Biochemist: What surface does this nanobody cover on its target, a phage head-tail adaptor?

The target sequence: MWNGSIQLGIQKEIQQNENGFEKKTYNFSEEIPAEIADTTRNDEMLGKQCGYQADISVAILSCNYHGESVFRDVATGDTYEVKRSYRTSKSMNVILTGERREHGKI

The starting nanobody: QLQLVESGGGLVQAGGSMRLSCAASGSTSDYAVGWHRQAPGKQRELVAAIINNLGSADDSVKGRFTISRDNTKNTVYLQMNSLKVEDTAVYYCALGHGAYSPKMYWGQGTQVTVSS

The predicted pose of the binder on its target:
């Protein structure tokens, strides 16, 4: 069931003057319908093998995904790096496995 | 089980327009709805899809094809403009319930032929 929404991020460059901290920021898309789910055991095992944390699974229409590297869960405001994208040949959806950005920050 | 019937296909000249309809036997509001096409000798490919009235089209047809739906009629539409010969294919309507479910419902397809 399509239970949430995300925004896909395209990196922009922001330069801060003076004592500015140079920070990567993103332009986020319009809200896209998504199905948000917990990661599976298989997702977590793949993450462990590949050296990333599988923190969230989201599914969106494949025609909405163009290889963006970041997404934001609209409901929580959390942002994630896309660590894996997966589509079966029979699905109109792509499933993204996300690792929470800024690990360790609560 | 939901039944899907596509209509509106036929022969059209390049540069022309055509609107396909997909009538469902019940509510589609809980489903992602997609239009797919299969040209001779090619694999079936997603052309456009819609969830919650937010539609998107594949890059190959973006700007020319628009998906929409009327939930009061349980019908999904594909408006195709500026048609090209390479758009010739059988067009299929599909419903998917939940992205993590493999179950999809398919129509029987409607032929679109674009002549030069």
């Amino acid at each position: 069931m399509w239970n949430g929404s995300i925004q896909l991020g395209i990196q922009k460059e922001i330069q801060q003057n003076e004592n500015g901290f140079e920070k990567k920021t993103y332009n986020f898309s319009e809200e896209i319908p998504a199905e948000i789910a917990d990661t599976t055991r298989n997702d977590e095992m793949l993450g462990k093998q590949c050296g990333y944390q599988a923190d969230i699974s989201v599914a969106i229409l494949s025609c909405n995904y163009h290889g963006e590297s970041v997404f934001r869960d609209v409901a929580t405001g959390d942002t994630y790096e896309v660590k894996r994208s997966y589509r079966t040949s029979k699905s109109m959806n792509v499933i993204l496995t996300g690792e929470r950005r800024e690990h360790g920050k609560i | 089980q939901l039944q899907l019937v596509e209509s509106g296909g036929g022969l059209v000249q390049a540069g022309g327009s055509m609107r396909l309809s997909c009538a469902a036997s019940g509510s589609t509001s809980d489903y992602a709805v997609g239009w797919h096409r299969q040209a001779p000798g090619k694999q079936r490919e997603l052309v456009a899809a819609i969830i919650n009235n937010l539609g998107s089209a594949d890059d190959s047809v973006k700007g020319r094809f628009t998906i929409s739906r009327d939930n009061t009629k349980n019908t999904v539409y594909l408006q195709m403009n500026s048609l090209k010969v390479e758009d010739t294919a059988v067009y299929y309507c599909a419903l998917g319930h939940g992205a993590y479910s493999p179950k999809m419902y398919w129509g029987q397809g409607t032929q679109v032929t674009v002549s030069s």

Structural biologist: It covers a patch of strands, a short helix and neighbouring loops. All structures and outcomes here are computed predictions, not measurements. Numbering is sequential along each chain, without an antibody scheme.

Biochemist: What does the nanobody mutation p.Ser56Ile do in CDR2?

Structural biologist: It is predicted to diminish binding. Serine hydrogen-bonds to target Asn64, which isoleucine's side chain cannot do. The mutant has no reliable pose, so whether bulk or lost bonding matters is unclear.

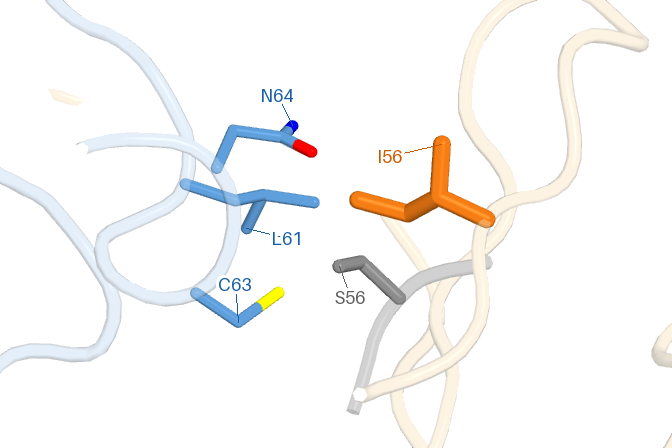
p.Ser56Ile near target Leu61, Cys63 and Asn64, with the old side chain gray, the new orange and target residues blue. Throughout, dashed lines are the polar contacts of just the one model drawn; the text follows the consensus of the predictions, so the two can differ.

Biochemist: And p.Ala99Tyr in CDR3?

Structural biologist: That mutant is predicted to bind more weakly. Alanine nestles against target Trp2, Ala59 and Asn93, its backbone hydrogen-bonding to Glu35. Tyrosine may be too large, though its placement is uncertain.

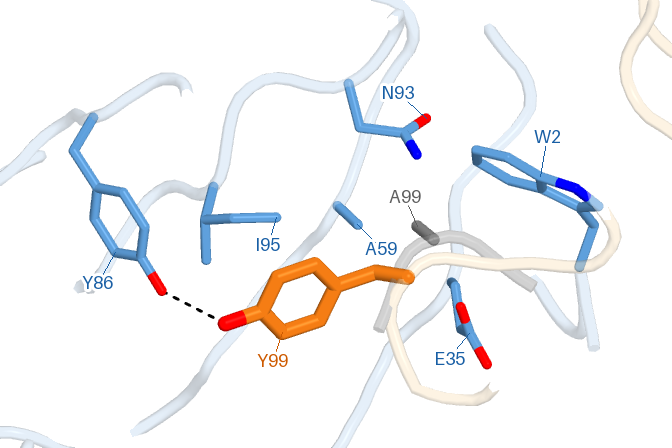
p.Ala99Tyr among target Trp2, Glu35, Ala59 and Asn93.

Biochemist: What about p.Ala49Trp in CDR2?

Structural biologist: It comes out far behind in the prediction. Alanine rests against target Leu61, probably leaving little room for an indole ring. No dependable binding arrangement emerges.

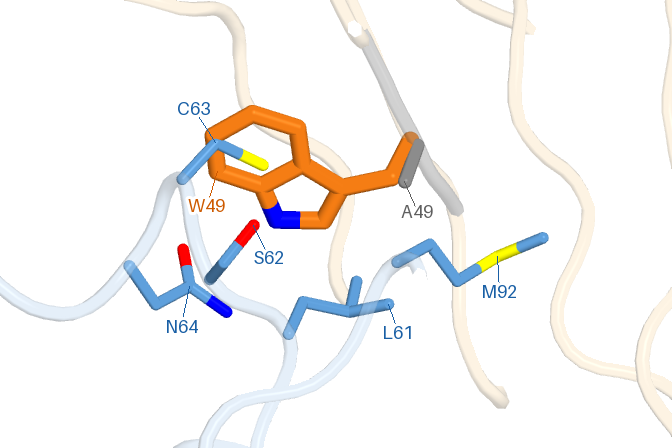
p.Ala49Trp overlaid on the parent pose, near target Leu61, Cys63 and Met92.

Biochemist: How does p.Gly96Asp fare in CDR3?

Structural biologist: Predicted binding is essentially unchanged. Glycine only grazes target Trp2 and Met92, while aspartate presses against Met92 and hydrogen-bonds to Asn93. Binder Ala99 loses contact with target Trp2, perhaps cancelling the gain. The parent sequence stays.

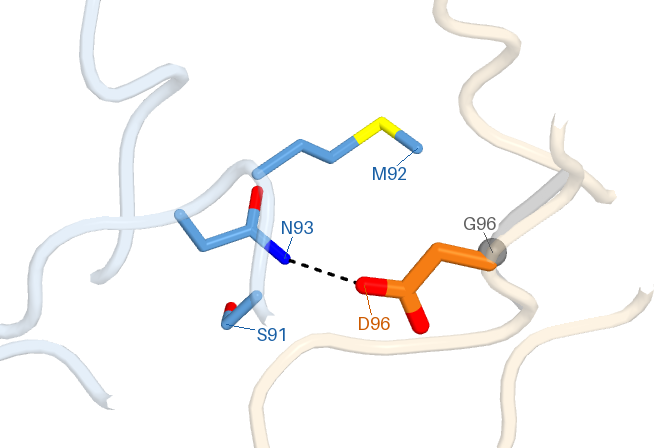
p.Gly96Asp beside target Ser91, Met92 and Asn93.

Biochemist: And p.Met104Pro, further along that loop?

Structural biologist: It is predicted to diminish binding sharply. Methionine merely brushes target Lys90, Ser91 and Met92, so contacts explain little. Proline may distort the loop's backbone, but the mutant cannot be placed reliably.

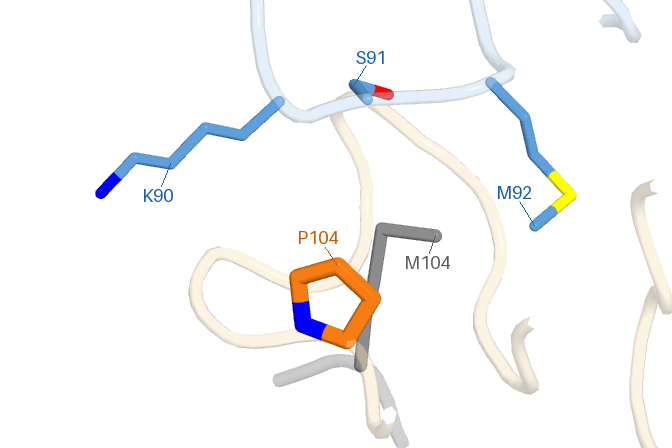
p.Met104Pro overlaid on the parent pose, by target Lys90, Ser91 and Met92.

Biochemist: What happens with p.Ile51Gly in CDR2?

Structural biologist: This mutant is predicted to bind far more weakly. Isoleucine bridges target Trp2, Pro33 and Leu61. Glycine presumably leaves that hydrophobic patch uncovered, although the resulting pose is uncertain.

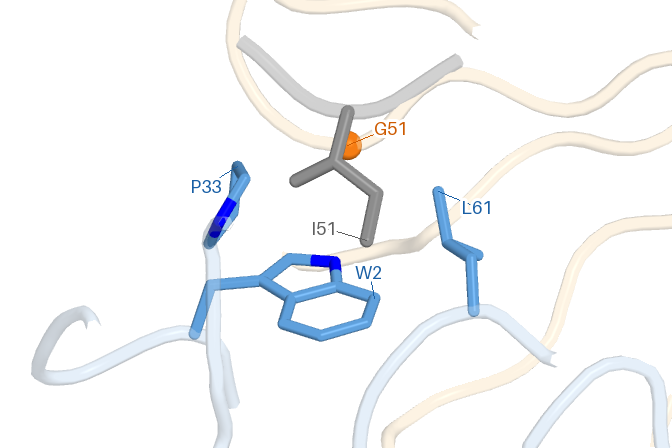
p.Ile51Gly with target Trp2, Pro33 and Leu61.

Biochemist: And p.Gly98Ser in CDR3?

Structural biologist: It is predicted to boost binding greatly, and joins the parent sequence. Glycine skims target Met1, Trp2 and Glu35, whereas serine hydrogen-bonds to Glu35. A small hydroxyl suits that carboxylate, and replacing glycine may also steady the loop.

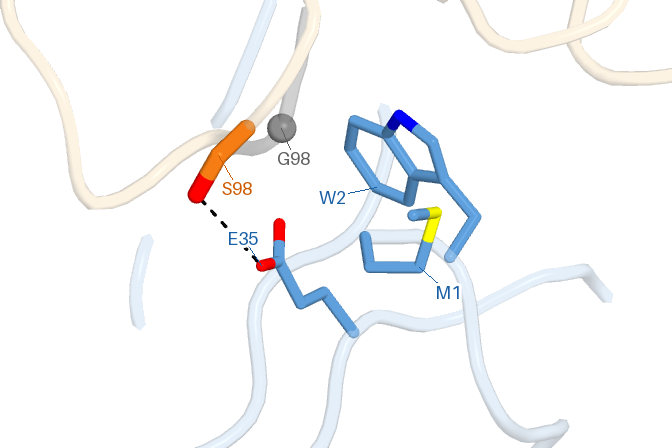
p.Gly98Ser near target Met1, Trp2 and Glu35.

Biochemist: What does p.Tyr31Ser do in CDR1?

Structural biologist: It comes out ahead in the prediction and is kept. Either residue hardly reaches target Trp2, but neighbouring binder Ala32 gains contact with target Met92. The benefit may be indirect, with the smaller residue letting the loop settle.

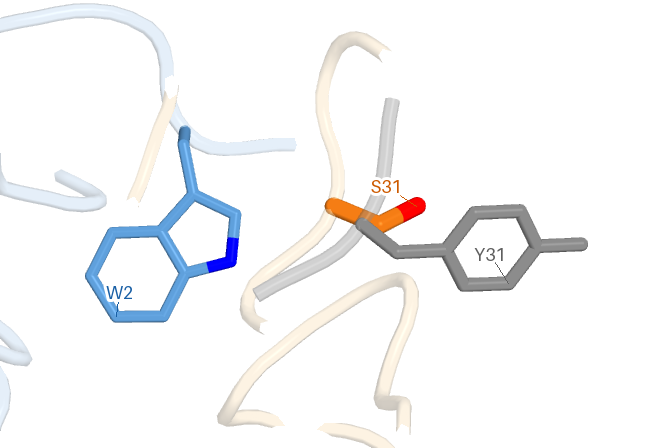
p.Tyr31Ser beside target Trp2.

Biochemist: How about p.Tyr100Asn in CDR3?

Structural biologist: The prediction puts it far behind. Tyrosine lies across target Glu35, Ala37, Ser57, Ala59 and Ile95, hydrogen-bonding to the Ser57 side chain and the backbone of Ser57, Val58 and Ala59. Asparagine offers only a hydrogen bond to Glu35, apparently too little to replace the ring and hydroxyl.

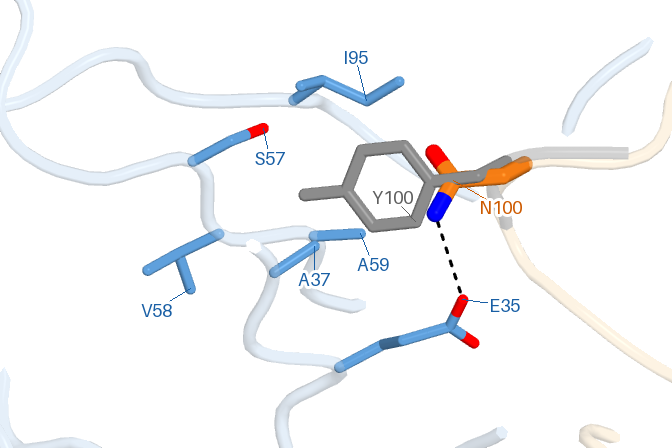
p.Tyr100Asn against target Glu35, Ser57, Ala59 and Ile95.

Biochemist: And p.Leu54Val in CDR2?

Structural biologist: It comes out about level in the prediction, so leucine stays. Both side chains meet target Pro33, suggesting that a shorter hydrophobic group suffices. Binder Met104 gains contact with target Met92, without evident benefit.

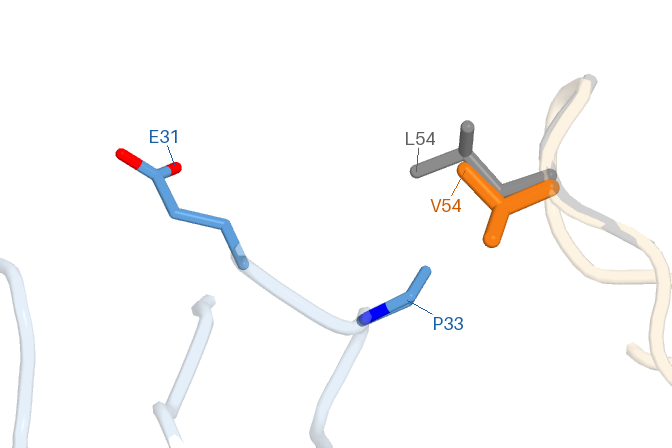
p.Leu54Val near target Glu31 and Pro33.

Biochemist: What about p.Val33Tyr in CDR1 with p.Ala94Pro in CDR3?

Structural biologist: Together they are predicted to diminish binding. Both positions only graze target Met92, before and after. Binder Asp30 gains contact with target Met1 and a backbone hydrogen bond to Trp2, and binder Met104 meets target Met92. Those gains don't explain the decline, and neither mutation can be singled out.

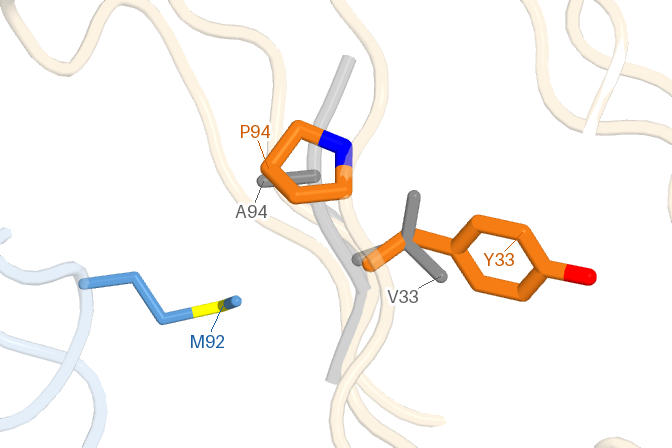
p.Val33Tyr and p.Ala94Pro around target Met92.

Biochemist: And p.Asp30Asn in CDR1 with p.Pro102Gly in CDR3?

Structural biologist: Predicted binding holds about steady, and neither is kept. Aspartate scarcely reaches target Trp2, while asparagine contacts Met1 and bonds backbone to backbone with Trp2. Binder position 102 makes no lasting contact either way, and Met104 again meets target Met92. Extra contacts need not improve a design.

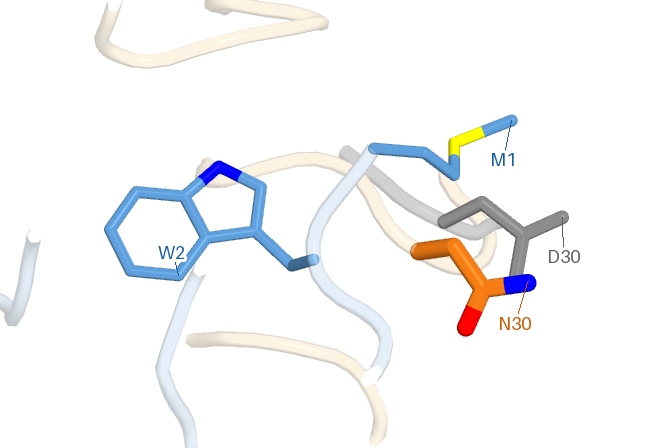
p.Asp30Asn beside target Met1 and Trp2.

Biochemist: What of p.Ala32Val in CDR1 with p.Ser56Val in CDR2?

Structural biologist: This mutant is predicted to bind more tightly and becomes the parent sequence. Binder Val32 keeps target Trp2 and Met92 and adds Leu61. Binder Val56 trades the hydrogen bond to target Asn64 for packing against Leu61, Cys63 and Asn64. Elsewhere, binder Met104 gains target Met92, and binder Ala99 loses target Trp2. Fuller hydrophobic coverage may help, but neither valine is isolated, and isoleucine's earlier result at 56 warns that hydrophobicity alone is insufficient.

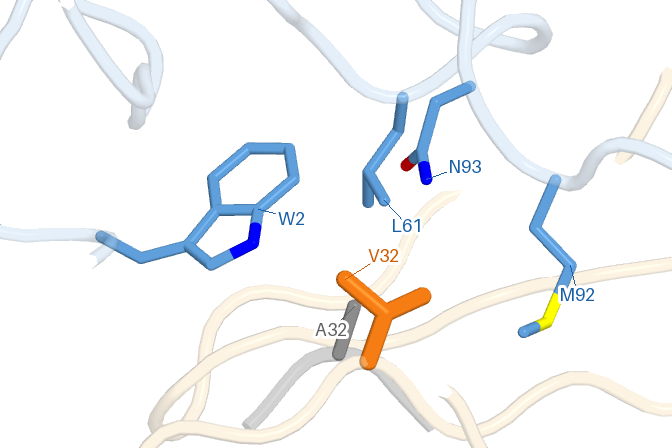
p.Ala32Val among target Trp2, Leu61, Met92 and Asn93.

Biochemist: How does p.Tyr100Thr compare?

Structural biologist: It is predicted to bind much more weakly. Threonine just brushes target Glu35, losing tyrosine's packing and hydrogen bonds along the strands. It has a hydroxyl too, but probably lacks the reach.

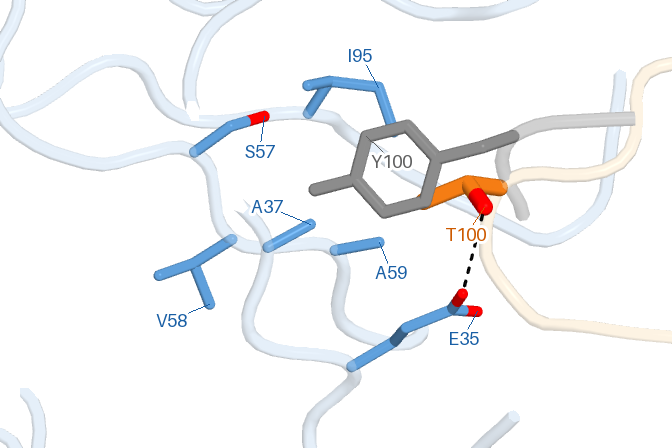
p.Tyr100Thr against target Glu35, Ser57, Ala59 and Ile95.

Biochemist: And p.Ala99Ser next door?

Structural biologist: That is predicted to diminish binding severely. Alanine touches target Asn93 and bonds through its backbone to Glu35, while the serine mutant has no trustworthy pose. Since tyrosine also falls behind, this site may need something both small and nonpolar.

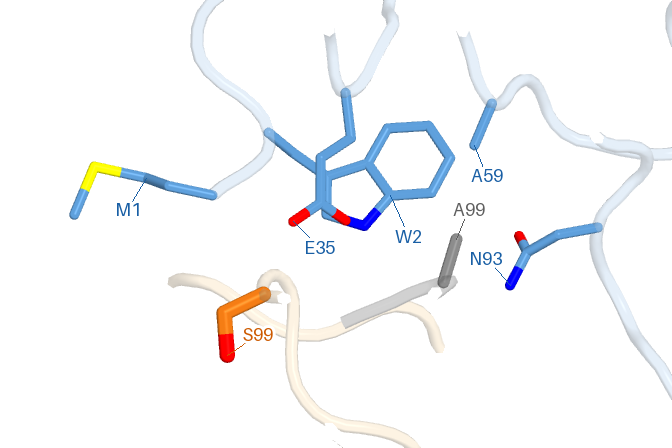
p.Ala99Ser overlaid on the parent pose, near target Trp2, Glu35 and Asn93.

Biochemist: What does p.Ala49His do?

Structural biologist: It lands far behind in the prediction. Histidine still touches target Leu61, but binder Val32 loses target Met92, and binder Val56 loses target Leu61 and Asn64. New contacts from binder Asp30 and Ala99 near the target's amino terminus don't compensate. As with tryptophan, bulk seems to disturb the fit.

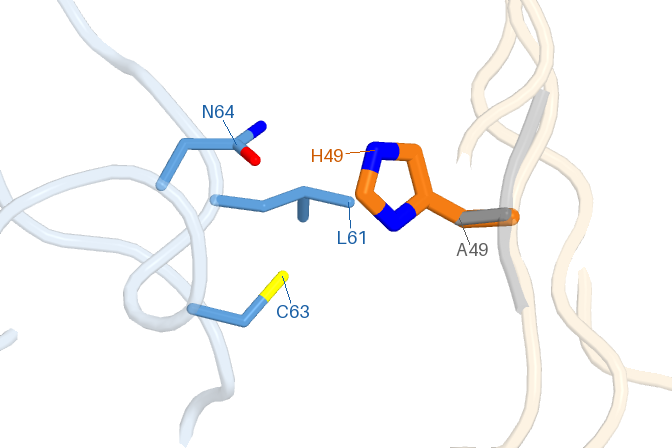
p.Ala49His near target Leu61, Cys63 and Asn64, with the parent overlaid on the mutant pose.

Biochemist: And p.Ala94Leu in CDR3?

Structural biologist: The mutant is predicted to bind more weakly. Alanine now sits against target Met92, as does leucine. Binder Asp30 and Ala99 gain contacts with target Trp2, but binder Asp59 loses its hydrogen bond to target His66. The larger side chain may shift the nanobody.

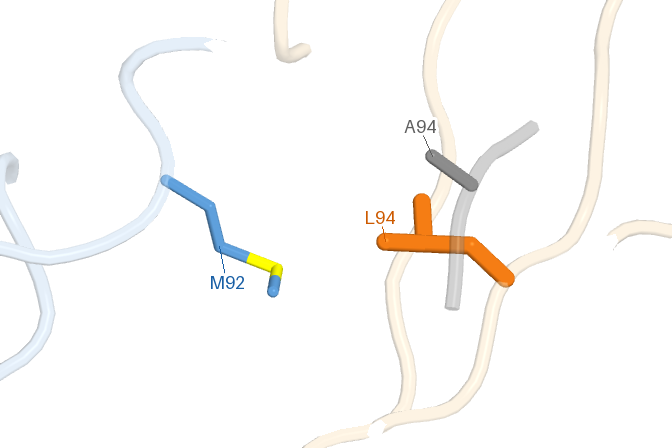
p.Ala94Leu beside target Met92.

Biochemist: What about p.Ala57Gly in CDR2?

Structural biologist: The prediction is effectively a tie, so alanine stays. Both residues only skim target Cys63, suggesting the methyl group contributes little.

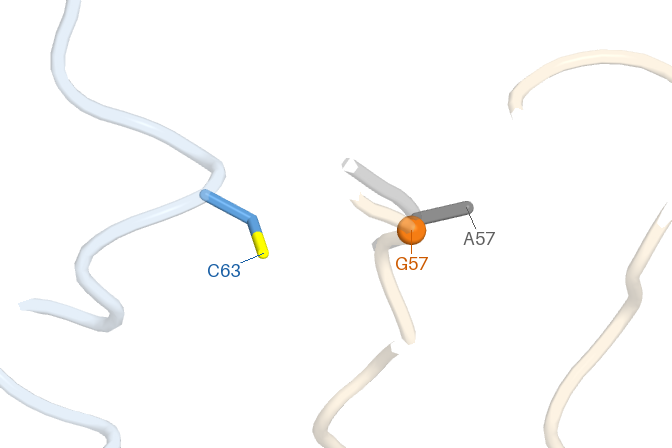
p.Ala57Gly near target Cys63.

Biochemist: Which design is best overall?

Structural biologist: The one carrying p.Tyr31Ser, p.Ala32Val, p.Ser56Val and p.Gly98Ser. It is predicted to bind far more tightly than the start, with a confidently modelled interface.

Its sequence: QLQLVESGGGLVQAGGSMRLSCAASGSTSDSVVGWHRQAPGKQRELVAAIINNLGVADDSVKGRFTISRDNTKNTVYLQMNSLKVEDTAVYYCALGHSAYSPKMYWGQGTQVTVSS

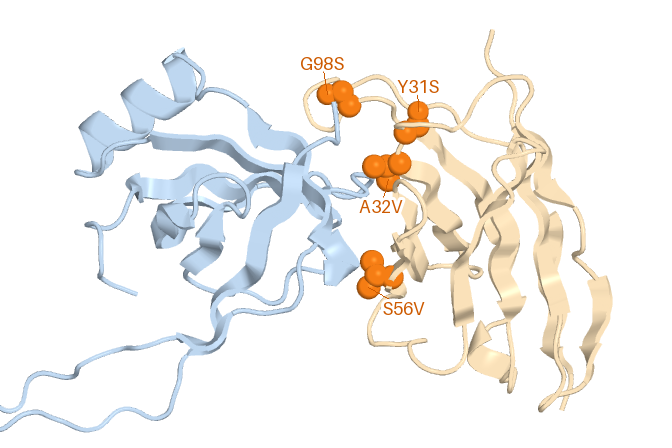
The whole complex, with the target pale blue, the binder pale orange and side chains differing from the start as orange spheres.

Biochemist: So what does this target want from a binder?

Structural biologist: In CDR3, the predictions favor Tyr100 reaching across the target's strands, a small nonpolar Ala99, and Ser98 hydrogen-bonding to target Glu35. They also favor hydrophobic cover over target Trp2, Pro33, Leu61 and Met92, from binder Ile51 and the Val32 and Val56 pair, with leucine or valine at 54. The framework contributes too, though it is never varied: His36 and Leu46 meet target Met92, Trp106 meets target Lys90, and Asp59 bonds to target His66.

On the binder, the predictions disfavor bulk at 49, 94 and 99, even a small hydroxyl at 99, short replacements at 51 or 100, isoleucine at 56 and proline at 104.